# A nanobody on the surface of a bacterial lysozyme

## The surface the binder covers

The target is a lysozyme from Pseudomonadota. The binder, a nanobody, covers a patch of it that mixes greasy residues, glycines, a proline and several arginines. Both the structures and the outcomes below are computed, inferred from a structure prediction model's score for the interface; none is measured.

Target sequence: MLPEKLLQLARRFEGLSLVPYICPAGVPTIGYGHTGRDVPAMGRIDRETAEAFLYIDMARAFVGAGKASPVLWTDEMKHAAIADFCFNLGVGRYRTSTLRRKGVDKGNWPRAAKELRRWVWGGGRRLPGLVRRREAEVALLLGNPAGGDSRSGGRQDG

Starting binder sequence: QVQLQESGGGLVQAGGSLRLSCTASGRTFSRYSMGWFRQAPGKDREFVAAISRNGVTTDNAGSVKGRFTISRDNAKNTVYLQMNSLKPEDTAVYYCAAAYGRRYYSVEMWDYWGQGTQVTVSS

Backbone model:
Amino acid sequence: MLPEKLLQLARRFEGLSLVPYICPAGVPTIGYGHTGRDVPAMGRIDRETAEAFLYIDMARAFVGAGKASPVLWTDEMKHAAIADFCFNLGVGRYRTSTLRRKGVDKGNWPRAAKELRRWVWGGGRRLPGLVRRREAEVALLLGNPAGGDSRSGGRQDG
Amino acid sequence: QVQLQESGGGLVQAGGSLRLSCTASGRTFSRYSMGWFRQAPGKDREFVAAISRNGVTTDNAGSVKGRFTISRDNAKNTVYLQMNSLKPEDTAVYYCAAAYGRRYYSVEMWDYWGQGTQVTVSS
Repeated sequence: MLPEKLLQLARRFEGLSLVPYICPAGVPTIGYGHTGRDVPAMGRIDRETAEAFLYIDMARAFVGAGKASPVLWTDEMKHAAIADFCFNLGVGRYRTSTLRRKGVDKGNWPRAAKELRRWVWGGGRRLPGLVRRREAEVALLLGNPAGGDSRSGGRQDG
Repeated sequence: QVQLQESGGGLVQAGGSLRLSCTASGRTFSRYSMGWFRQAPGKDREFVAAISRNGVTTDNAGSVKGRFTISRDNAKNTVYLQMNSLKPEDTAVYYCAAAYGRRYYSVEMWDYWGQGTQVTVSS
């Protein structure tokens, strides 16, 4: 059974599309960032299908994270934080990371938080969207109740 | 850092048209997907349209499909939203946004935002 906070975090940062689209990397995508052979070429899915895809995708990331770092099975919220990282950036990147080797596998959660915060770069630039997602992961990792951080993406009424 | 500036908002009667423009600073405009979002009074900011980095792929919210067209001109660092057959429910502040690489529907994953331009559609 997956932690609800993992699902909430994924919904927050992926957003929902009930119709298929092609991401910039050329990959057919639907729902909450779901990719794979089961993405329809045309038409739409319902919310229940999007939630089912999300659950399957997060379960895969959750298991992948736990296999890479067995210590995570002892703390569901830390496990959830790393699962979101693996879903967002890939379990392969996690496996070879100093986040895993020097933070998570050592049980050094302050170091793990520091390492998470480094994964914010694209095209030689620090990307605010990645910063927000890493900070939400850090909040979950450290047990910080401020995990649903402020609206920093433009001129929104809050 | 990318700075975005919208223009073209205003008051228009139902059934009319407006064209919004958003000009980006910097030499890396072509590396960003661009989007338009809107926020009506008392409502959450919602997705309107997005366009891929090279302009080939576009996507529109269902509520504006067939009426709004997003386009971009990378030589001018500008993205456009052509809004036709406007309805009173299209009244909102419209925001231009930029996201590096992968496009998301979630507001949280868009990296840079303009200040917004008001569109008011009277009946």

Residues are numbered sequentially along each chain shown, so antibody numbering schemes do not apply.

In the starting model, nearly all the contact comes from the binder's CDR3. At one end, Tyr100 lies against the target's Gly122, Gly123 and Leu127. In the middle, Arg102 and Arg103 reach Pro24, Tyr104 meets Glu14 and Asn88, and Tyr105 covers Gly15 to Ser17 and Tyr21. Further along, Ser106, Glu108 and Met109 sit over Arg12 and Phe13, while Asp111 and Tyr112 meet the stretch around Pro128. This design is the first baseline, and a mutant replaces it only if it is predicted to do better.

## From the CDR1 edge into CDR3

Take T28Y, in the binder's CDR1: is the mutant a better binder, a worse one, or an equivalent one? A worse binder, by prediction, so the baseline stays. Thr28 only grazes the target's Arg125, and with Tyr28 the model finds no pose it can trust. The contacts do not explain the loss.

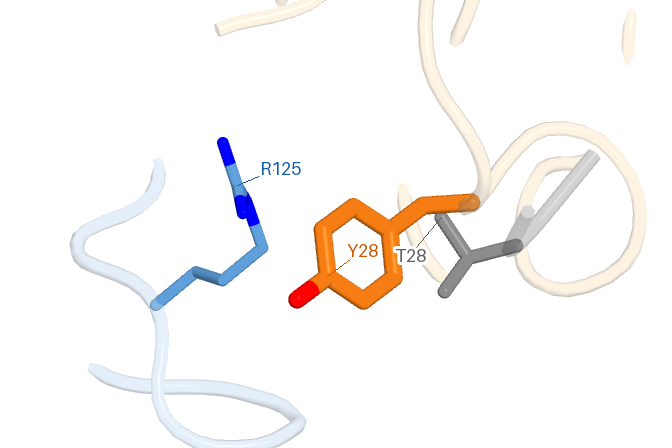
Close-up of T28Y, with the old side chain in gray, the new one in orange and the target's Arg125 in blue. Throughout, dashed lines are the polar contacts of just the one model drawn; only those that persist from model to model count as bonds in the text.

How does S106N, in the middle of CDR3, affect the binder compared with the baseline? It probably underperforms it, according to the model, and is not kept. The Ser106 side chain hydrogen-bonds to the backbone of the target's Arg12 and rests on Phe13. Asn106 yields no dependable pose. Asn is larger than Ser, so a tight fit here may be what suffers.

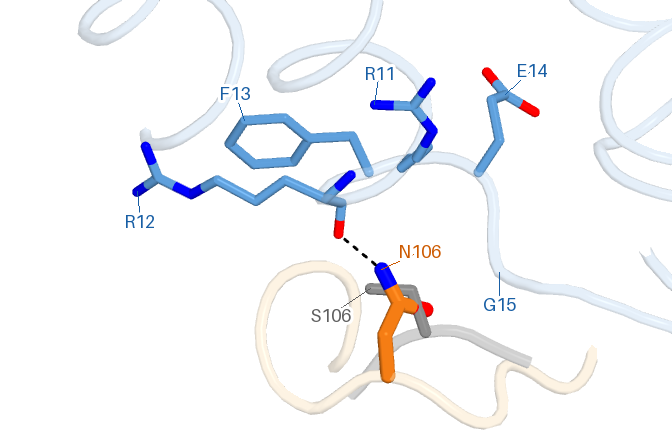
Close-up of S106N beside the target's Arg11, Arg12, Phe13, Glu14 and Gly15.

Would the M109G mutant be expected to bind less well than the baseline? Yes, less well, and the baseline is unchanged. Met109, late in CDR3, packs against the target's Phe13, Gly129 and Arg133. Gly109 has no side chain to do that, and the pose becomes unreliable. Losing the greasy bulk is the likely reason.

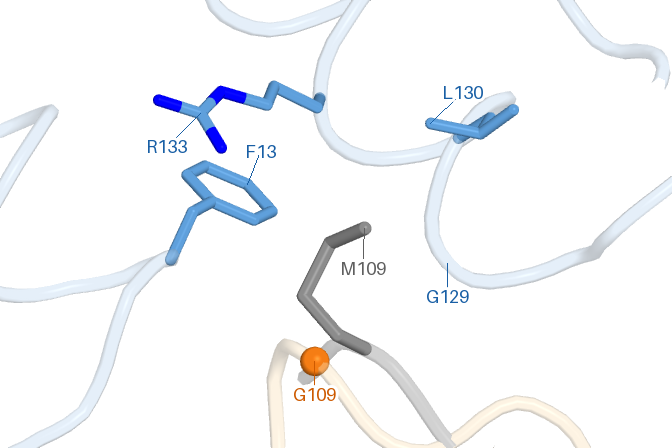
Close-up of M109G beside the target's Phe13, Gly129, Leu130 and Arg133.

How does G101R, near the start of CDR3, stack up against the baseline on predicted binding? Behind it, so Gly101 stays. The glycine makes only slight contact with the target's Pro24, and the model cannot place the arginine version with confidence. A long, charged side chain may simply be too much to fit here, though the contacts do not settle it.

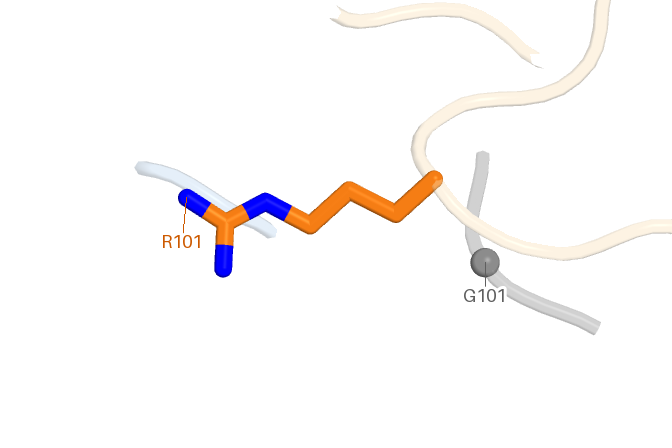
Close-up of G101R, where no target residue is close enough to be drawn.

## Around Pro24 and Gly129

Would ordering D59V + R103F + Y105K, one mutation in CDR2 and two in CDR3, give a better binder than the baseline? Yes, a far better one is predicted, and all three mutations are carried forward. Asp59 hardly meets the target's Tyr21, whereas Val59 packs on it. Phe103 gives up Arg103's hydrogen bond to the backbone of Ile22 but still covers Pro24. Lys105 keeps Tyr105's contacts with Gly15, Ser17 and Tyr21, loses Leu16, and gains a backbone-to-backbone hydrogen bond with Glu14. The whole pose shifts, and Tyr112 leaves Pro128. Greasier side chains near Tyr21 and Pro24 may help, but the three mutations came together and cannot be ranked.

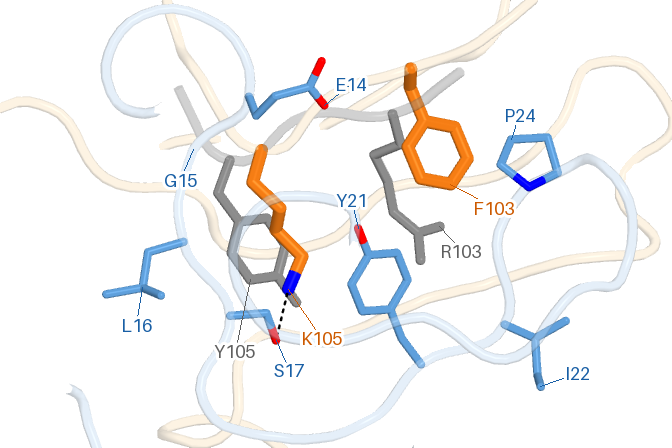
Close-up of R103F and Y105K beside the target's Glu14, Gly15, Leu16, Ser17, Tyr21, Ile22 and Pro24.

What about S106F: better binder, worse binder, or equivalent? A far worse binder, the model predicts, and Ser106 remains. The serine still hydrogen-bonds to the backbone of Arg12 and touches Phe13, while Phe106 leaves no trustworthy pose. A phenylalanine is much bulkier and cannot make that hydrogen bond. As with S106N, the position seems to suit a small side chain.

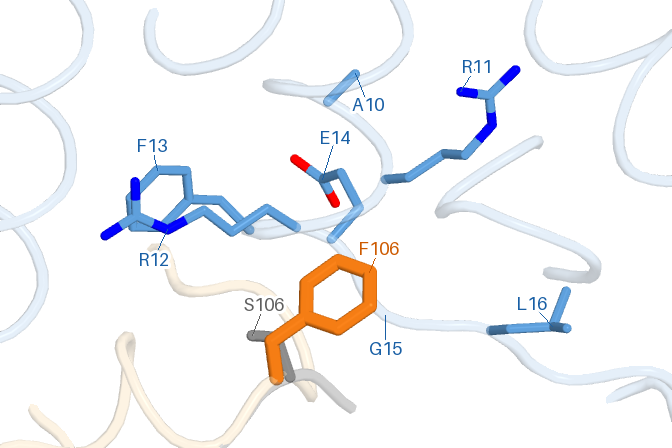
Close-up of S106F, laid onto the earlier design's pose, beside target residues from Ala10 to Leu16.

How does D111Q, towards the end of CDR3, affect the binder compared with the baseline? It probably underperforms by a wide margin, on the model's evidence, and is dropped. Asp111 packs on the target's Leu127 and Pro128, and its side chain hydrogen-bonds to the backbone of Gly129. Gln111 is longer and uncharged, and its pose is uncertain. Either difference could matter.

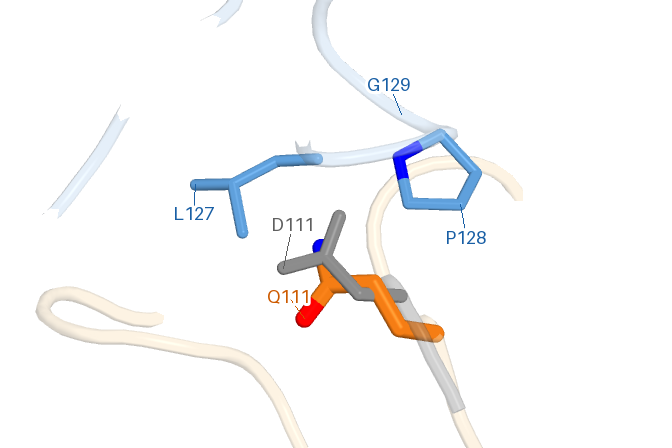
Close-up of D111Q beside the target's Leu127, Pro128 and Gly129.

Would the D111N mutant, at the same position, be expected to bind less well than the baseline? Yes, much less well, so Asp111 stays. Asn is nearly the same size as Asp and still polar, but it has no negative charge, and again no pose is reliable. That points to the charge itself, which plausibly suits a surface rich in arginine.

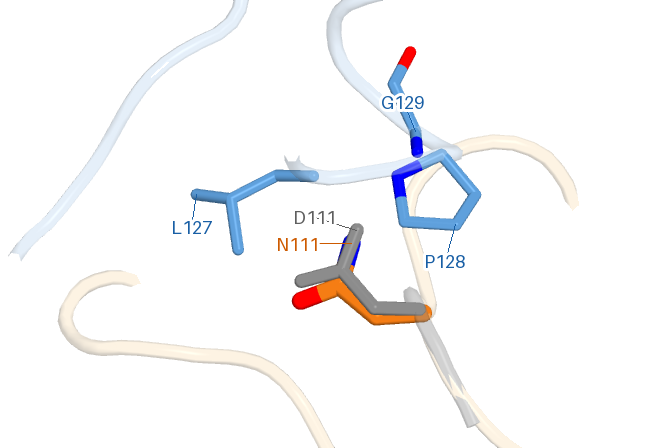
Close-up of D111N beside the target's Leu127, Pro128 and Gly129.

## From Leu16 across to Phe13

How does K105T, in CDR3, stack up against the baseline on predicted binding? Ahead of it, and Thr105 joins the baseline. Lys105 touches Gly15, Ser17 and Tyr21 and hydrogen-bonds to Ser17 and, through its backbone, to Glu14. Thr105 has less listed contact, chiefly a side-chain hydrogen bond to the backbone of Leu16. Meanwhile the binder's Ser52 and Arg102 come to rest on Pro24. The shorter side chain may let its neighbors settle closer.

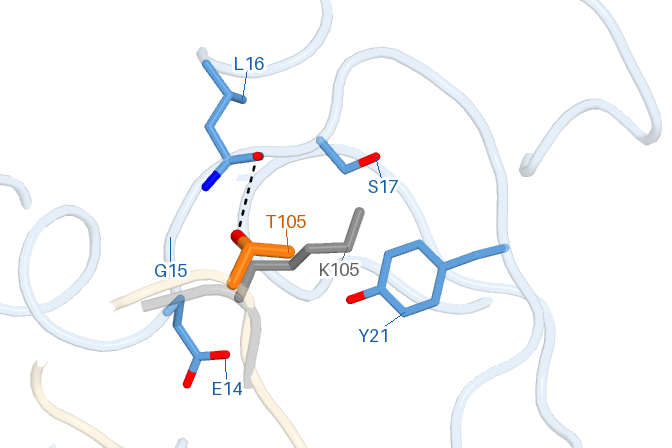
Close-up of K105T beside the target's Glu14, Gly15, Leu16, Ser17 and Tyr21.

Would ordering E108R, also in CDR3, give a better binder than the baseline? No, a worse binder is predicted, and Glu108 stays. Glu108 forms a salt bridge with the target's Arg12. Arg108 still packs on Arg12 and Phe13 and keeps its backbone hydrogen bond to Arg132, but now puts like charge beside Arg12. Repulsion in place of attraction is the likely cause, even though Ser106 gains contact with Glu14.

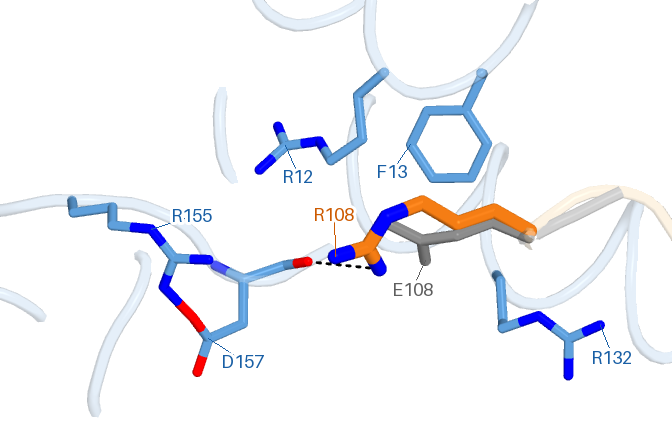
Close-up of E108R beside the target's Arg12, Phe13, Arg132, Arg155 and Asp157.

Is the M109S mutant a better binder, a worse one, or an equivalent one? A worse binder, the model suggests, so the baseline holds. Met109's packing on Phe13, Gly129 and Arg133 gives way to a hydrogen bond from Ser109 to the backbone of Phe13, and Ser106 picks up a similar one. These polar gains apparently do not make up for the lost greasy surface, in line with M109G.

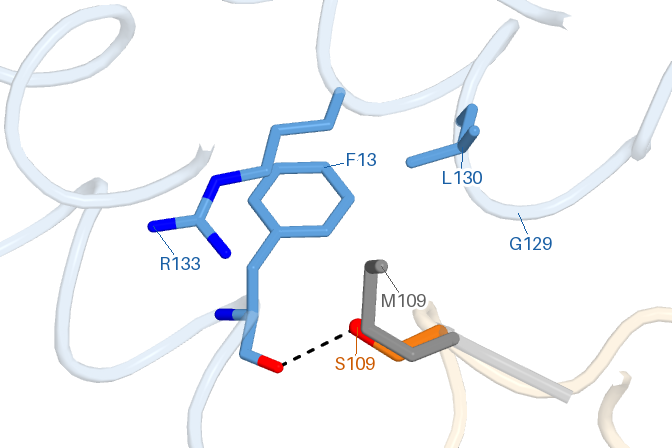
Close-up of M109S beside the target's Phe13, Gly129, Leu130 and Arg133.

How does F103I + D111F + Y112D, all in CDR3, affect the binder compared with the baseline? It probably falls far short of it, by the model's estimate, and none of the three is kept. Phe103 packs on Tyr21 and Pro24, Asp111 holds the Gly129 backbone, and Tyr112 lies on Pro128. The mutant has no confident placement, so its new contacts cannot be read. Losing the charge at 111 may contribute, but the mutations cannot be separated.

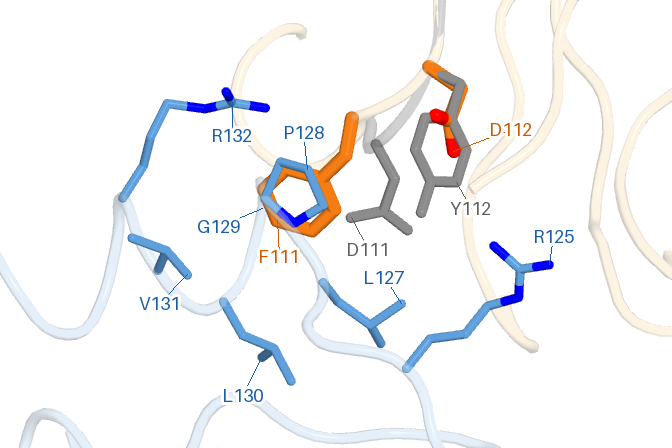
Close-up of D111F and Y112D, laid onto the earlier design's pose, beside target residues Arg125 and Leu127 to Arg132.

## CDR1, CDR2 and the end of CDR3

Would the S33M mutant, changed in CDR1, be expected to bind less well than the baseline? No, it is predicted to bind better, and Met33 is carried forward. Ser33 only brushes the target's Pro24, while Met33 packs on it. Thr57 and Val59 in CDR2 also reach Pro24, though Arg102 lets go of it. A longer, greasy side chain plausibly suits the proline.

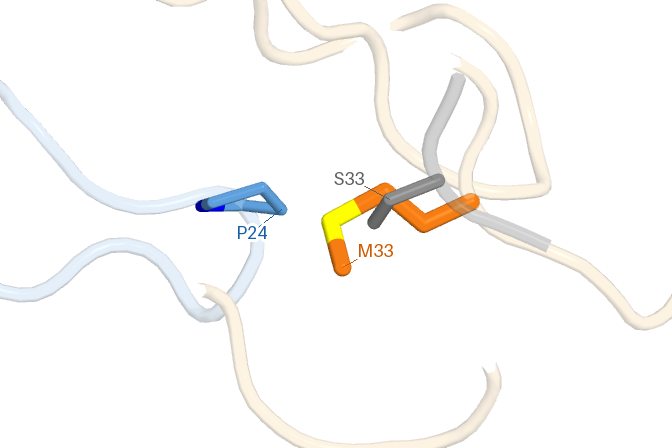
Close-up of S33M beside the target's Pro24.

How does V59L, in CDR2, stack up against the baseline on predicted binding? Roughly level, so Val59 is retained. Both side chains pack on Tyr21, but Leu59 loses Val59's contact with Pro24. Thr57 also leaves Pro24, and Tyr112 leaves Pro128. The similar greasy character of Val and Leu may explain the small effect.

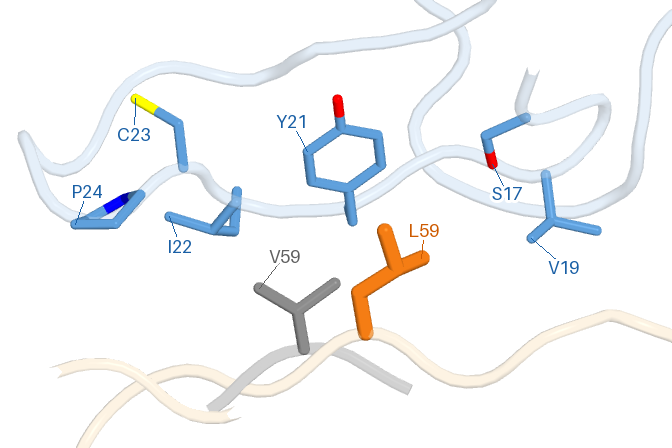
Close-up of V59L beside the target's Ser17, Val19, Tyr21, Ile22, Cys23 and Pro24.

Would ordering Y100L + D111Y + Y112F, all in CDR3, give a better binder than the baseline? No, a far worse one is predicted, and all three are set aside. Tyr100 packs on Gly122, Gly123 and Leu127 and hydrogen-bonds to the Gly123 backbone, Asp111 does the same for Gly129, and Tyr112 covers Pro128. No clear pose replaces these contacts. Leu100 and Tyr111 both lack the group they replace, but the blame cannot be divided.

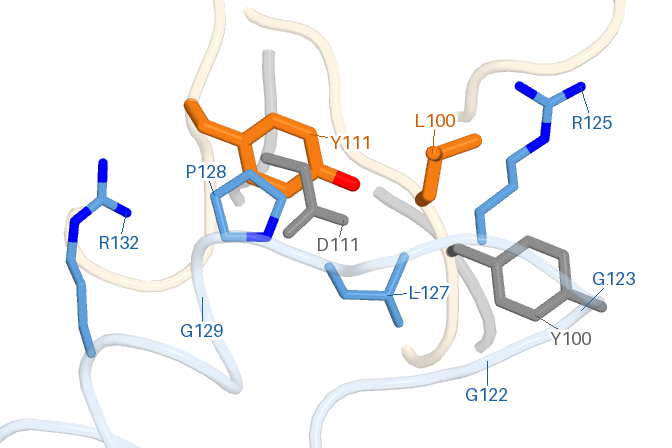
Close-up of Y100L and D111Y beside the target's Gly122, Gly123, Arg125, Leu127, Pro128, Gly129 and Arg132.

## Asn88, Pro24 and Glu14

Is R102Y, in CDR3, a better binder, a worse one, or an equivalent one? A worse binder, in the model's view, so Arg102 stays. Its side chain hydrogen-bonds to the backbone of the target's Asn88. Tyr102 makes only a faint contact with Thr35 instead. The lost hydrogen bond is the likeliest reason.

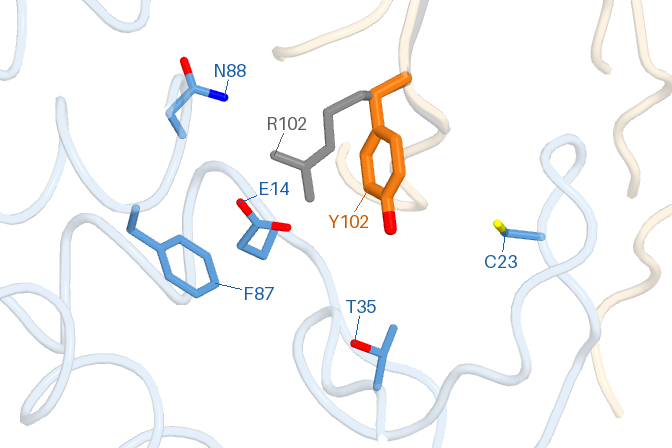
Close-up of R102Y beside the target's Glu14, Cys23, Thr35, Phe87 and Asn88.

How does M33S + T57I + F103I, with one mutation in each CDR, affect the binder compared with the baseline? It probably does far worse, the model indicates, and the baseline is untouched. Ser33 has no steady contact, Ile57 trades Pro24 for Cys23 while staying on Ile22, and Ile103 only skims Tyr21 and Pro24. Ser52 and Val59 also leave Pro24, and Tyr32 loses its hydrogen bond to Arg125. A new salt bridge from Glu108 to Arg132 does not compensate. Thinner cover over Pro24 is a plausible cause, shared among the mutations.

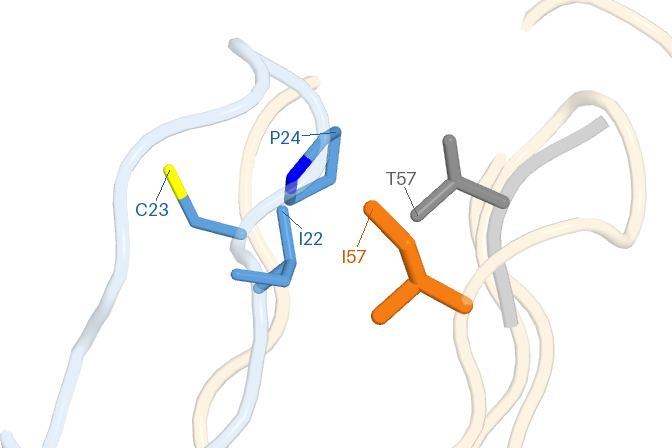
Close-up of T57I beside the target's Ile22, Cys23 and Pro24.

Would the Y104F mutant, in CDR3, be expected to bind less well than the baseline? Yes, less well, and Tyr104 remains. Both side chains pack on the target's Glu14, but Phe104 has no hydroxyl and loses the hydrogen bond to Asn88. That missing bond probably accounts for the drop.

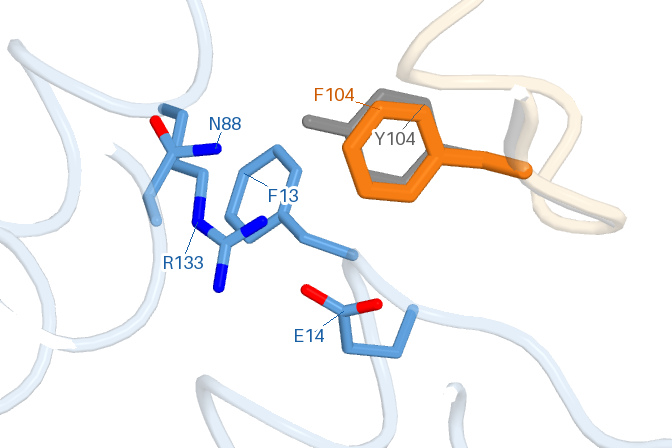
Close-up of Y104F beside the target's Phe13, Glu14, Asn88 and Arg133.

## What this surface wants from a binder

The best design overall is the baseline that carries S33M, D59V, R103F and Y105T relative to the start. It is predicted to be far better than the starting design, with a confident interface, though whether it really binds is unknown.

Final binder sequence: QVQLQESGGGLVQAGGSLRLSCTASGRTFSRYMMGWFRQAPGKDREFVAAISRNGVTTVNAGSVKGRFTISRDNAKNTVYLQMNSLKPEDTAVYYCAAAYGRFYTSVEMWDYWGQGTQVTVSS

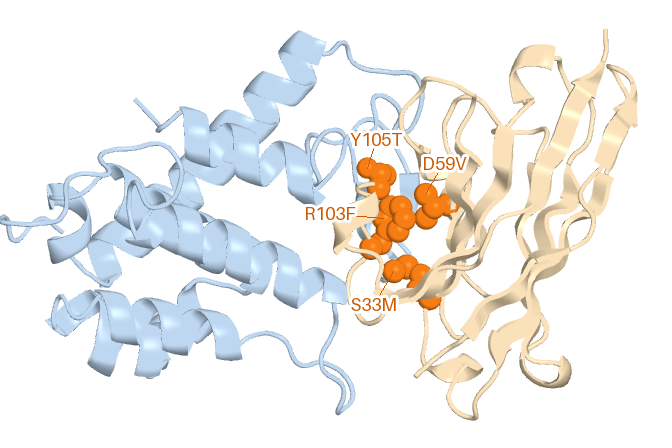
The whole final complex, with the target in pale blue, the binder in pale orange and the side chains that differ from the start as orange spheres.

Around the target's Tyr21 and Pro24, the predictions favor greasy side chains. Met33 is supported by a single mutation, and Val or Leu serves about equally at 59. Phe103 arrived in a group, and Ile there appeared only in losing groups, so its own value is less certain. At 105, Thr is favored over Lys.

Over Arg12 and Phe13, the predictions favor a small Ser106, a negative Glu108 and a greasy Met109. Larger residues at 106, a positive charge at 108, and Gly or Ser at 109 are best avoided. Near Asn88, Arg102 and Tyr104 appear to earn their places through hydrogen bonds.

Near Gly129, Asp111 is favored strongly: even Asn, its closest uncharged match, is predicted to be far worse. Tyr100 and Tyr112 make sensible contacts, but they were changed only in groups, so their separate worth stays open. At the edges, Thr28 and Gly101 are best left alone, for reasons the contacts do not make clear.